# Reading side-chain changes in a minibinder for EngB

A tryptophan on one of the target's helices, flanked by a methionine, a histidine and a tyrosine, marks this site on the probable GTP-binding protein EngB from Alkaliphilus oremlandii. A neighbouring helical stretch carries lysines and glutamates. Every structure and outcome here is computed, and none comes from a binding measurement.

Target sequence: MKVISSEIVISAVAPKQYPENGLPEIALAGRSNVGKSSTVNTILKRRKLARVSASPGKTRTINFYIVNNEFHIVDLPGYGYAKVSKGEKETWGKMMETYLSSRKNLYEVILLVDIRHEPTADDKMMYDWIKHYGYGSIVIATKSDKISRGAYQKHFKMIREKLGMSPEDKIIPISSLKREGIDKLWHSIEEIFIANNLPITIEEAEEY

Starting minibinder, 93 residues: SEEEKRAIERALRLLEWLYENREKFEIFMLKYIVEGIAKQLKFFGDEELEKITLEYLEKAKKKKSDEEKRKVLVKYYKEMKPLVEKRVKEVEQ

The predicted pose of the binder on its target:
């Protein structure tokens, strides 16, 4: 994917704030601190587009980024906060249910997990939720620079087993630090656009 | 339509997920799954099944304990599964 432009559209807390332009959406889900914001910035060729929340862990939003004026990357609110009230879990769960159940222009939800660690029970629940809505063909294993390439297959096997991934589903290791795996991620996303006959301009980026 | 087919297939998958996790998930999560089913039934255009779903959500809300709420949602699953399966089979024709 050649990223010509990328901008934040809105940080939504309610469905009335969701963009209504009908553009296709690819969403990202993951635990807080999995490296989701860094991944968004890296794939969109921006340094500060996806930012750390200005509110200390209390406000959860769905962030919509428009890419090439043709589609959205949607940054879903992080989960698995170390000390979360029952009310905060319920608020997060409501936001997720509302987005997943009502958004007809959503084509994929990609789960991010840290390559170093076994997926948590929250990761498993999020993955199953994604799958039951018919998504989840792609999992990103973040922070891949923190382990040797020789260890990748061992960590992939652990991730597949914990999540219960189908053999045809992909794990894509990504390092935002080294800018590795970006091309493979974009190719997988482009396959989704092509399979759905979406009017998205697909060109190879010269560098990542 | 393909959107209606997708909606009813999602409703069936969500019903199965509800039952598989009826003892493991917190009650708010089970409630959100059932709310998701209600939206899929609305997209499908089945007002009767949507109404039944919303009535079960109200019944569960009125219970005092999580265990009683779980029992209501299990009864919901048992009533709804055969009805949704019938609709899935009809759209496969």
């Amino acid at each position: 994917m050649k990223v010509i432009s990328s901008e934040i559209v809105i940080s939504a807390v309610a469905p009335k704030q969701y963009p209504e332009n009908g553009l296709p959406e690819i969403a990202l889900a993951g635990r807080s601190n999995v490296g989701k914001s860094s991944t968004v910035n890296t794939i969109l060729k921006r340094r500060k587009l996806a930012r750390v929340s200005a509110s200390p862990g209390k406000t959860r939003t769905i962030n919509f980024y428009i890419v090439n004026n043709e589609f959205h990357i949607v940054d879903l609110p992080g989960y698995g906060y170390a000390k979360v009230s029952k009310g905060e879990k319920e608020t997060w769960g409501k936001m997720m249910e509302t987005y997943l159940s009502s958004r007809k222009n959503l084509y994929e939800v990609i789960l991010l997990v840290d390559i170093r660690h076994e997926p948590t029970a929250d990761d498993k629940m999020m993955y199953d939720w994604i799958k039951h809505y018919g998504y989840g063909s792609i999992v990103i294993a973040t922070k891949s620079d923190k382990i040797s390439r020789g260890a990748y297959q061992k960590h992939f096997k652990m991730i597949r087993e914990k999540l219960g991934m189908s053999p045809e589903d992909k794990i894509i290791p990504i390092s935002s630090l080294k800018r590795e795996g970006i091309d493979k991620l974009w190719h997988s996303i482009e396959e989704i656009f092509i399979a759905n006959n979406l009017p998205i301009t697909i060109e190879e980026a010269e560098e990542y | 339509s393909e959107e209606e087919k997708r909606a009813i297939e999602r409703a069936l998958r969500l019903l199965e997920w509800l039952y598989e996790n009826r003892e493991k998930f917190e009650i708010f999560m089970l409630k959100y799954i059932v709310e998701g089913i209600a939206k899929q039934l609305k997209f499908f255009g089945d007002e009767e099944l949507e109404k039944i779903t919303l009535e079960y959500l109200e019944k569960a809300k009125k219970k005092k304990s999580d265990e009683e709420k779980r029992k209501v949602l299990v009864k919901y699953y048992k009533e709804m599964k055969p009805l949704v399966e019938k609709r899935v089979k009809e759209v496969e024709q």

The binder's first helix lies along that tryptophan, target W129, and the nearby H132 and Y133. Its second helix reaches target M125 and W129 and follows the stretch from target K89 to S102. Each mutant is built on the running best and compared with it, beginning with the starting design.

## 1. W17Y, F28R, Y32L, Q40A

Problem: Could these changes boost the binder's affinity for the target?

Solution: No, predicted binding falls sharply. Beforehand, binder W17 rests on target D128, W129 and H132, while F28, Y32 and Q40 line the second helix's contact face. The mutant has no reliable placement, and no single change can be blamed.

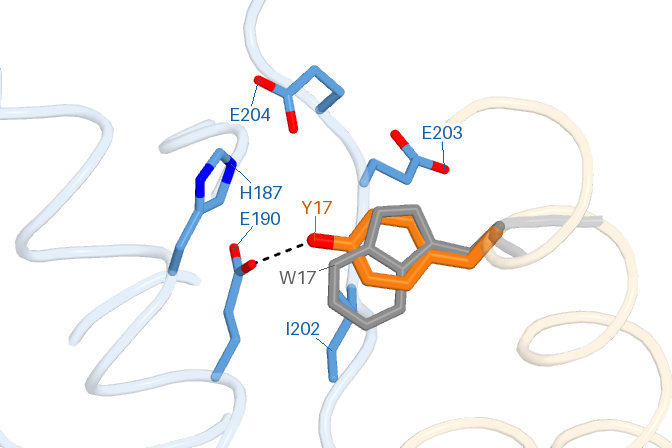
W17Y near target H187, E190 and I202, with the old binder overlaid on the new pose (old side chain gray, new orange, target residues blue). The close-ups each come from a single predicted structure, whose polar contacts are dashed; the text goes by what most predictions agree on, which may be fewer bonds.

## 2. M29W, Y32I

Problem: Does this pair reduce how well the binder holds on?

Solution: Yes, the modelled hold is greatly reduced. Binder M29 originally touches target M125 and W129, while Y32 covers target E90, G93, K94 and E97 and hydrogen bonds to the E90 backbone. With no dependable new pose, added bulk at 29 cannot be separated from the loss of tyrosine at 32.

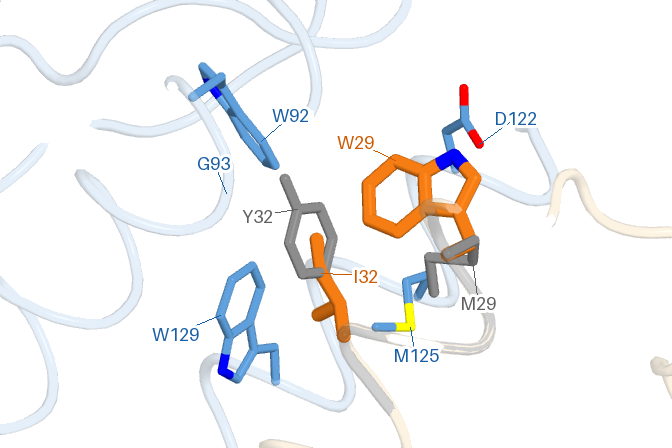
Y32I and M29W near target W92, M125 and W129, with the old binder overlaid on the new pose.

## 3. W17V

Problem: Tag this mutant as better, worse or tied.

Solution: Worse, by a wide predicted margin. Valine replaces the broad ring that lies against target D128, W129 and H132, and the binder no longer docks convincingly. A short, branched side chain probably cannot span that surface from the first helix.

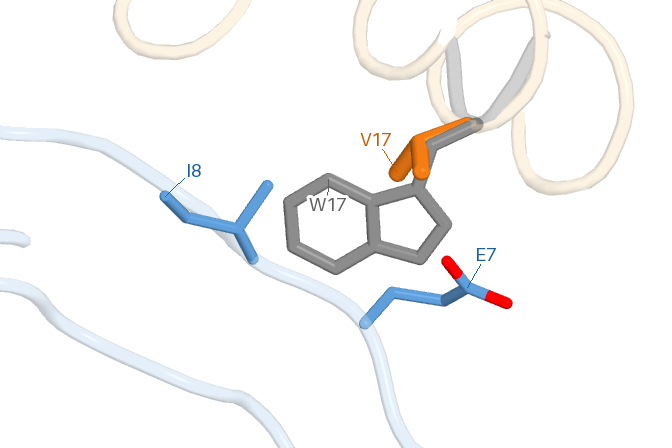
W17V near target E7 and I8, with the old binder overlaid on the new pose.

## 4. R13N, F28R, M29V, F43L

Problem: Which binds more strongly, this mutant or the running best?

Solution: The running best is predicted to be far stronger. Its R13 hydrogen bonds to the target's H132 backbone, and its F28, M29 and F43 supply packing along the second helix. Shrinking or charging those packing residues may cost nonpolar contact, but the new pose is too uncertain to tell.

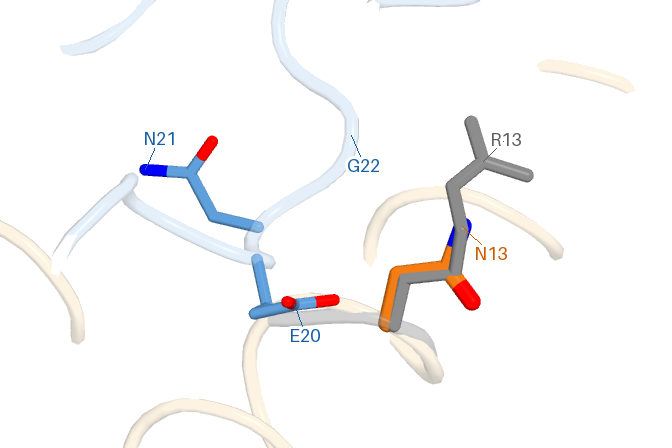
R13N near target E20, N21 and G22, with the old binder overlaid on the new pose.

## 5. W17Y, F28R, Y32L, K39N

Problem: Could this combination strengthen binding?

Solution: No, it is expected to weaken binding greatly. Unlike mutant 1, it keeps binder Q40 and replaces K39, the salt-bridge partner of target E97. Neither mutant docks reliably, which casts suspicion on their shared changes without singling one out.

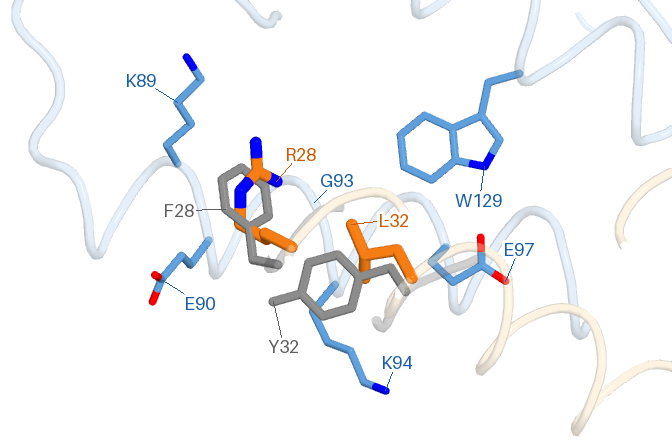
Y32L and F28R with target K89, E90, K94, E97 and W129.

## 6. W17V, F28R, G36A, F43Q

Problem: Do these changes loosen the binder's grip?

Solution: Yes, the predicted grip is much weaker, and no trustworthy pose emerges. In the running best, the backbone of binder G36 hydrogen bonds to target E97, and binder F43 touches target S102. W17V is damaging alone, so little can be learned about its companions.

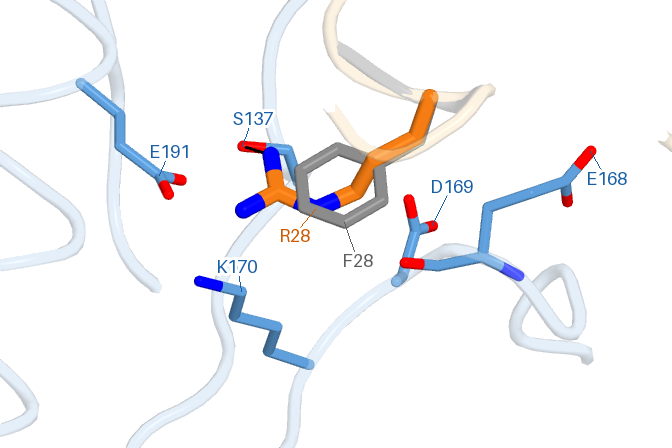
F28R near target E168, D169 and K170, with the old binder overlaid on the new pose.

## 7. W17F, M29F

Problem: Is this mutant better, worse or tied?

Solution: Better in the prediction, and it becomes the running best. Binder F17 keeps the contacts with target D128, W129 and H132, and binder F29 keeps those with target M125 and W129. The partners are unchanged, so they do not explain the gain. Phenyl rings may simply fit more snugly around the target's tryptophan, though neither change is isolated.

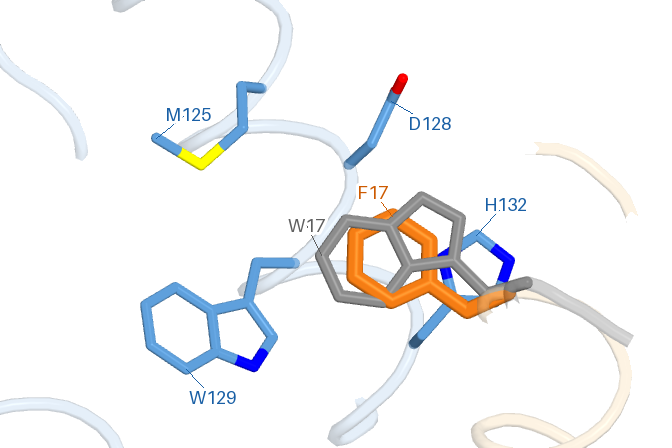
W17F with target M125, D128, W129 and H132.

## 8. E3R, F25G, Y32R, Q40N

Problem: Rank this mutant against the running best: which is stronger?

Solution: The running best, by a large computed margin. Its E3 pairs with target K104, and its loop residue F25 leans on target M125. Reversing that charge, removing that ring or placing arginine near target K94 could each hurt, but the mutant's placement is unresolved.

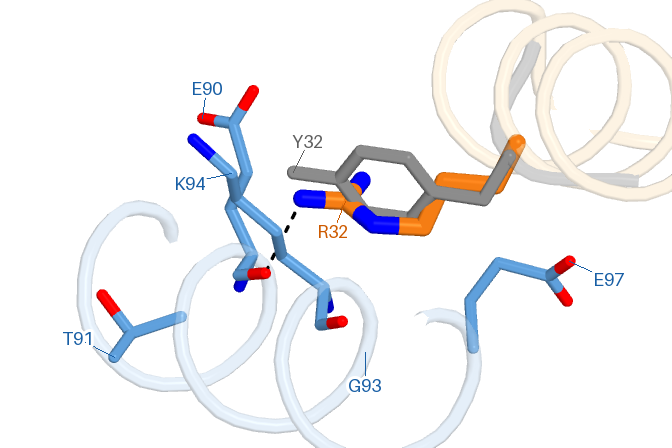
Y32R with target E90, G93, K94 and E97.

## 9. K39N

Problem: Could this change raise affinity?

Solution: Yes, predicted binding improves, and K39N is carried forward. On the second helix, binder N39 gives up lysine's salt bridge to target E97 but still touches and hydrogen bonds to target S101. The contacts alone do not explain the gain. An exposed salt bridge is often worth little, and a shorter side chain may cost less to hold still.

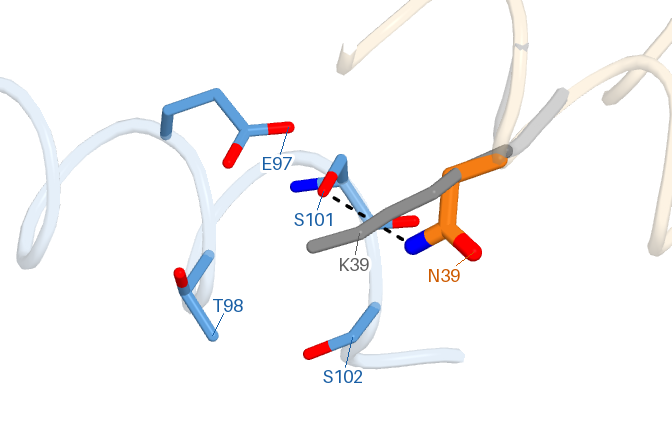
K39N with target E97, T98, S101 and S102.

## 10. R6L, R13Q, F17H, Y32H

Problem: Does this set weaken the hold on the target?

Solution: Yes, the computed hold is far weaker. Binder R6 only grazes target K104, whereas binder R13 and F17 both engage target H132. Smaller, more polar histidines at 17 and 32 may pack poorly, although there is no credible pose to confirm it.

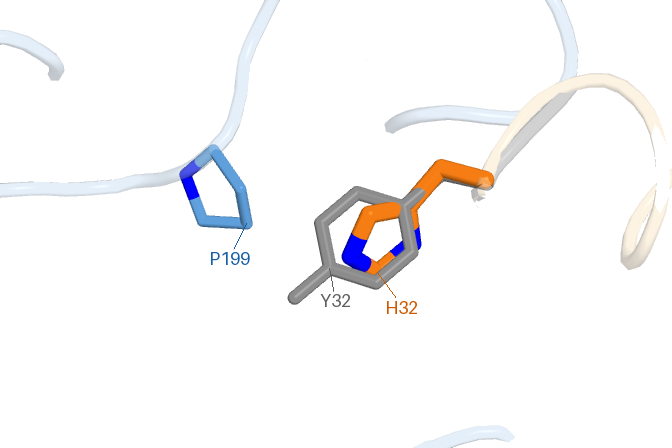
Y32H near target P199, with the old binder overlaid on the new pose.

## 11. F17V, F28R, F29T, Y32L

Problem: Which label fits this mutant: better, worse or tied?

Solution: Much worse, as modelled. The binder loses the phenylalanines that meet target W129, along with the rings beside target E90, and finds no settled position. Valine at 17 already fares badly alone and may be enough to account for this.

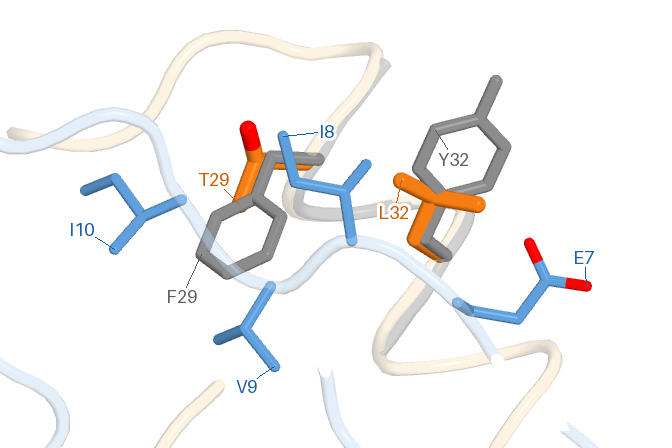
Y32L and F29T near target E7, I8, V9 and I10, with the old binder overlaid on the new pose.

## 12. F17K, E35D, Q40I, K69R

Problem: Does this mutant or the running best bind more tightly?

Solution: The running best is expected to bind far more tightly. Lysine puts a charge where binder F17 meets target W129, and E35D shortens the partner of target K94. Binder K69, on the fourth helix, has no steady contact to lose. Losing the ring is a plausible cause, but the new pose is unreliable.

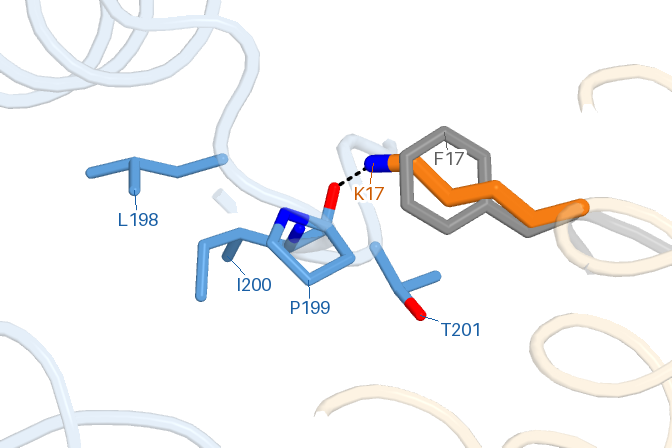
F17K near target L198, P199 and I200, with the old binder overlaid on the new pose.

## 13. E4K

Problem: Could this charge reversal boost affinity?

Solution: No, predicted binding stays about level, and the change is not kept. Neither side chain at this first-helix position makes lasting contact with the target. Elsewhere, binder F29 and E35 gain packing on target W92 and E97 respectively, and binder E20 loses a hydrogen bond to target H132, with little net effect.

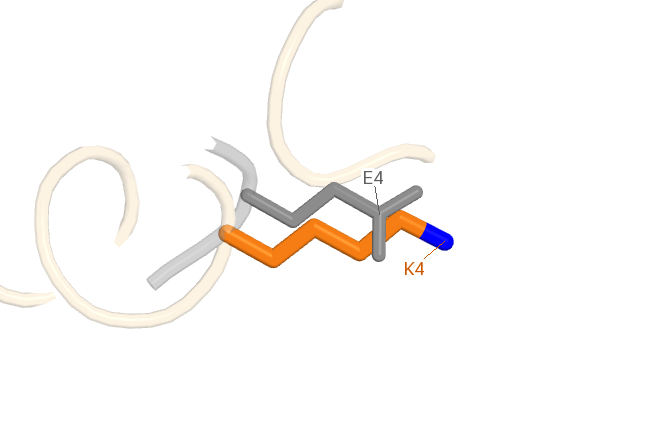
E4K, with no target residue close enough to be drawn.

## 14. R10V, F28W, Y32I, N39D

Problem: Do these changes reduce the binder's hold?

Solution: No, the predicted hold becomes much firmer, making this the running best. Binder W28 keeps target K89 and E90 and also reaches W92. Binder I32 gives up target E90, stays on G93, K94 and E97, and adds W129. Binder V10 still rests on target Y133, while binder R6 takes over the hydrogen bonds to the Y133 backbone and target Y135.

There are apparent costs. Binder D39 touches target S101 without a hydrogen bond and sits near the like-charged E97, while binder Q40 and F43 lose their links to target S101 and S102. New packing against the target's tryptophans may outweigh these losses, though no change earns the credit alone. Y32I also appears in mutant 2, so its context evidently matters.

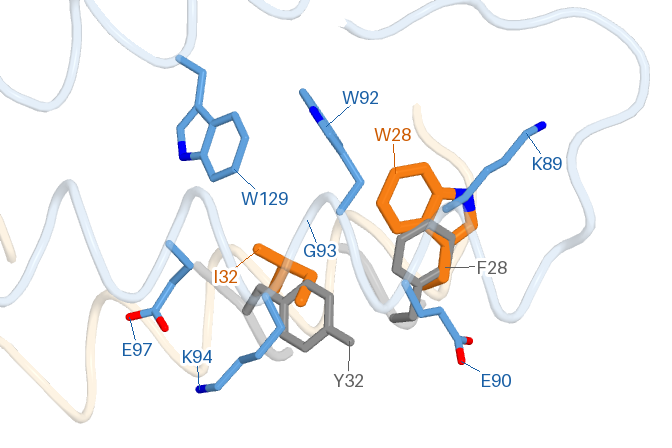
Y32I and F28W with target K89, E90, W92, G93 and W129.

## 15. R13A, F29T

Problem: Tag this pair as better, worse or tied.

Solution: Far worse in the prediction, with no well-defined pose. Alanine cannot make binder R13's side-chain hydrogen bond to the target's H132 backbone, and threonine offers target M125 and W129 much less nonpolar surface than F29 does. Either loss could matter.

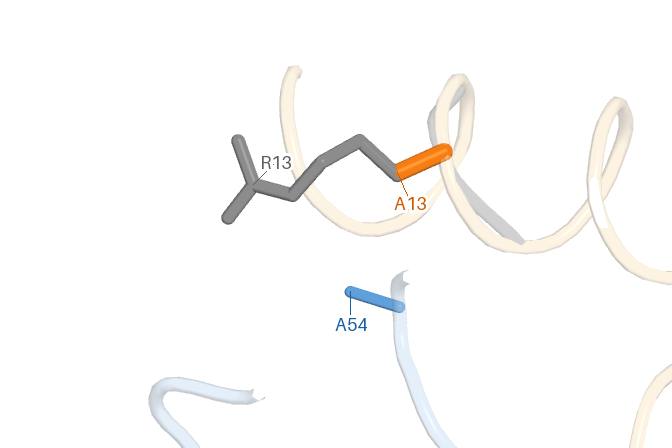
R13A near target A54, with the old binder overlaid on the new pose.

## 16. F29W, D39N

Problem: Which holds the target more strongly, this mutant or the running best?

Solution: The running best is modelled as far stronger. Yet binder W29 keeps target M125 and W129 and adds W92, binder N39 and Q40 regain hydrogen bonds to target S101, and binder F43 shifts from target K104 to S101 and S102. These contacts do not explain the drop. Since N39 serves well in mutant 9 and W29 also appears in mutant 2, an oversized ring is the likelier cause, though unproven.

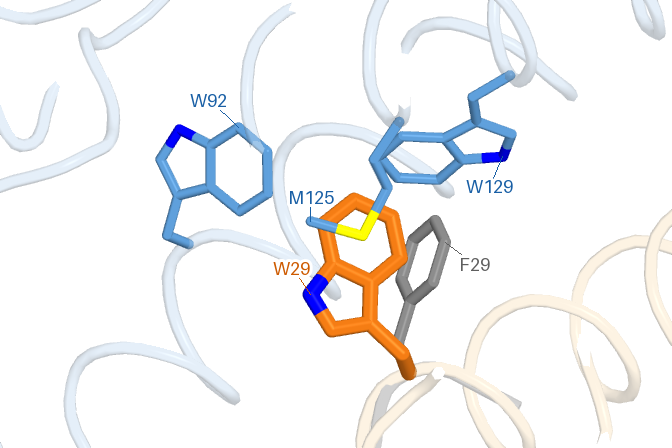
F29W with target W92, M125 and W129.

## 17. I32K, F43D

Problem: Could these charged side chains improve binding?

Solution: No, computed binding drops steeply. Lysine might seem suited to target E97, and aspartate to target K104, but the binder has no convincing placement. Binder I32 lies against target G93 and W129, where burying a charge is probably costly, and the packing of binder F43 is sacrificed too.

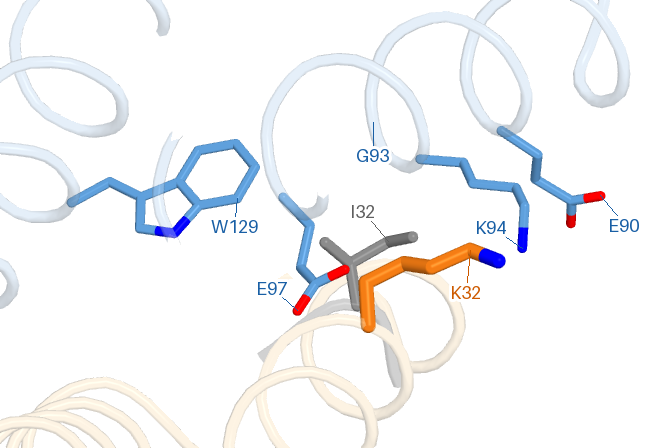
I32K with target G93, K94, E97 and W129.

## 18. R13H

Problem: Does this change loosen the hold?

Solution: Yes, the predicted hold is reduced. Binder H13 still touches target H132 but loses the hydrogen bond to its backbone, suggesting that arginine's reach matters. Shifts elsewhere may contribute: binder E3 gains a salt bridge to target K104, while target K94 loses its bridge to binder E35 and ends up near binder K31.

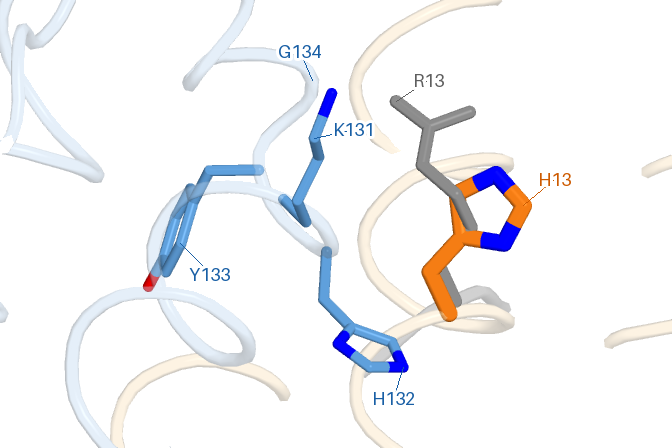
R13H with target K131, H132, Y133 and G134.

## 19. F29W, G36L, Q40T, F43D

Problem: Is this combination better, worse or tied?

Solution: Worse by a large predicted margin, and its pose is uncertain. Binder G36 and Q40 only brush target S101 and Y133, but leucine may not fit where glycine sits. F29W and F43D each occur in earlier poor mutants, so the cause remains open.

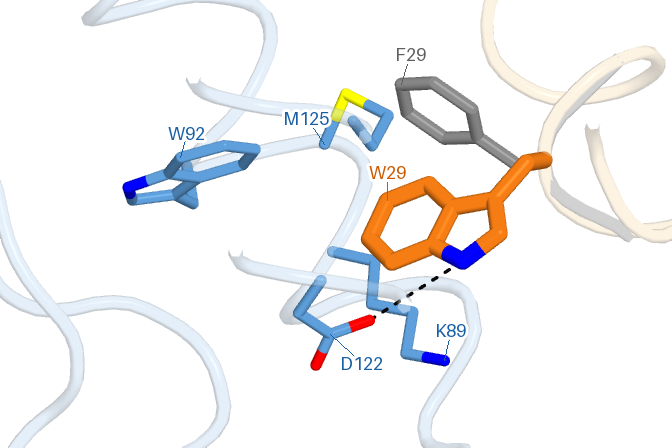
F29W near target K89, W92 and M125, with the old binder overlaid on the new pose.

## What the target wants from a binder

The best design overall is mutant 14, which is predicted to bind far better than the start and has a confidently modelled interface. It carries R10V, W17F, F28W, M29F, Y32I and K39D, the last by way of asparagine.

Final sequence: SEEEKRAIEVALRLLEFLYENREKFEIWFLKIIVEGIADQLKFFGDEELEKITLEYLEKAKKKKSDEEKRKVLVKYYKEMKPLVEKRVKEVEQ

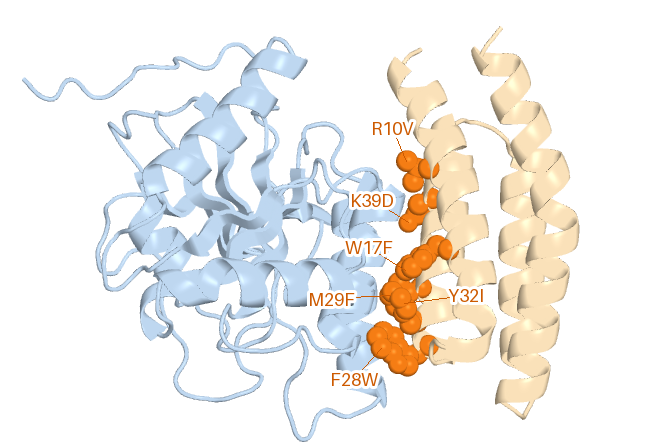
The final complex, with the target pale blue, the binder pale orange and side chains that differ from the start as orange spheres.

The predictions favor a fitted nonpolar core. Binder F17, F29 and I32 surround target W129, binder W28 reaches target W92, and binder F25 joins F29 on target M125. Binder V10 and L14 cover target Y133.

Around that core, the favored design uses arginines at 6 and 13 to reach the target's backbone at Y133 and H132, and glutamates at 26 and 35 to pair with target K89 and K94. At binder position 39, a short polar side chain appears preferable to lysine.

The predictions most directly disfavor valine at 17 and histidine at 13, each tested alone. Combined changes also argue, less firmly, against arginine at 28, tryptophan or small branched residues at 29, and positive charge at 32. Overall, they favor side chains sized to the surface around the target's tryptophans, and an extra contact or salt bridge does not by itself mean stronger predicted binding.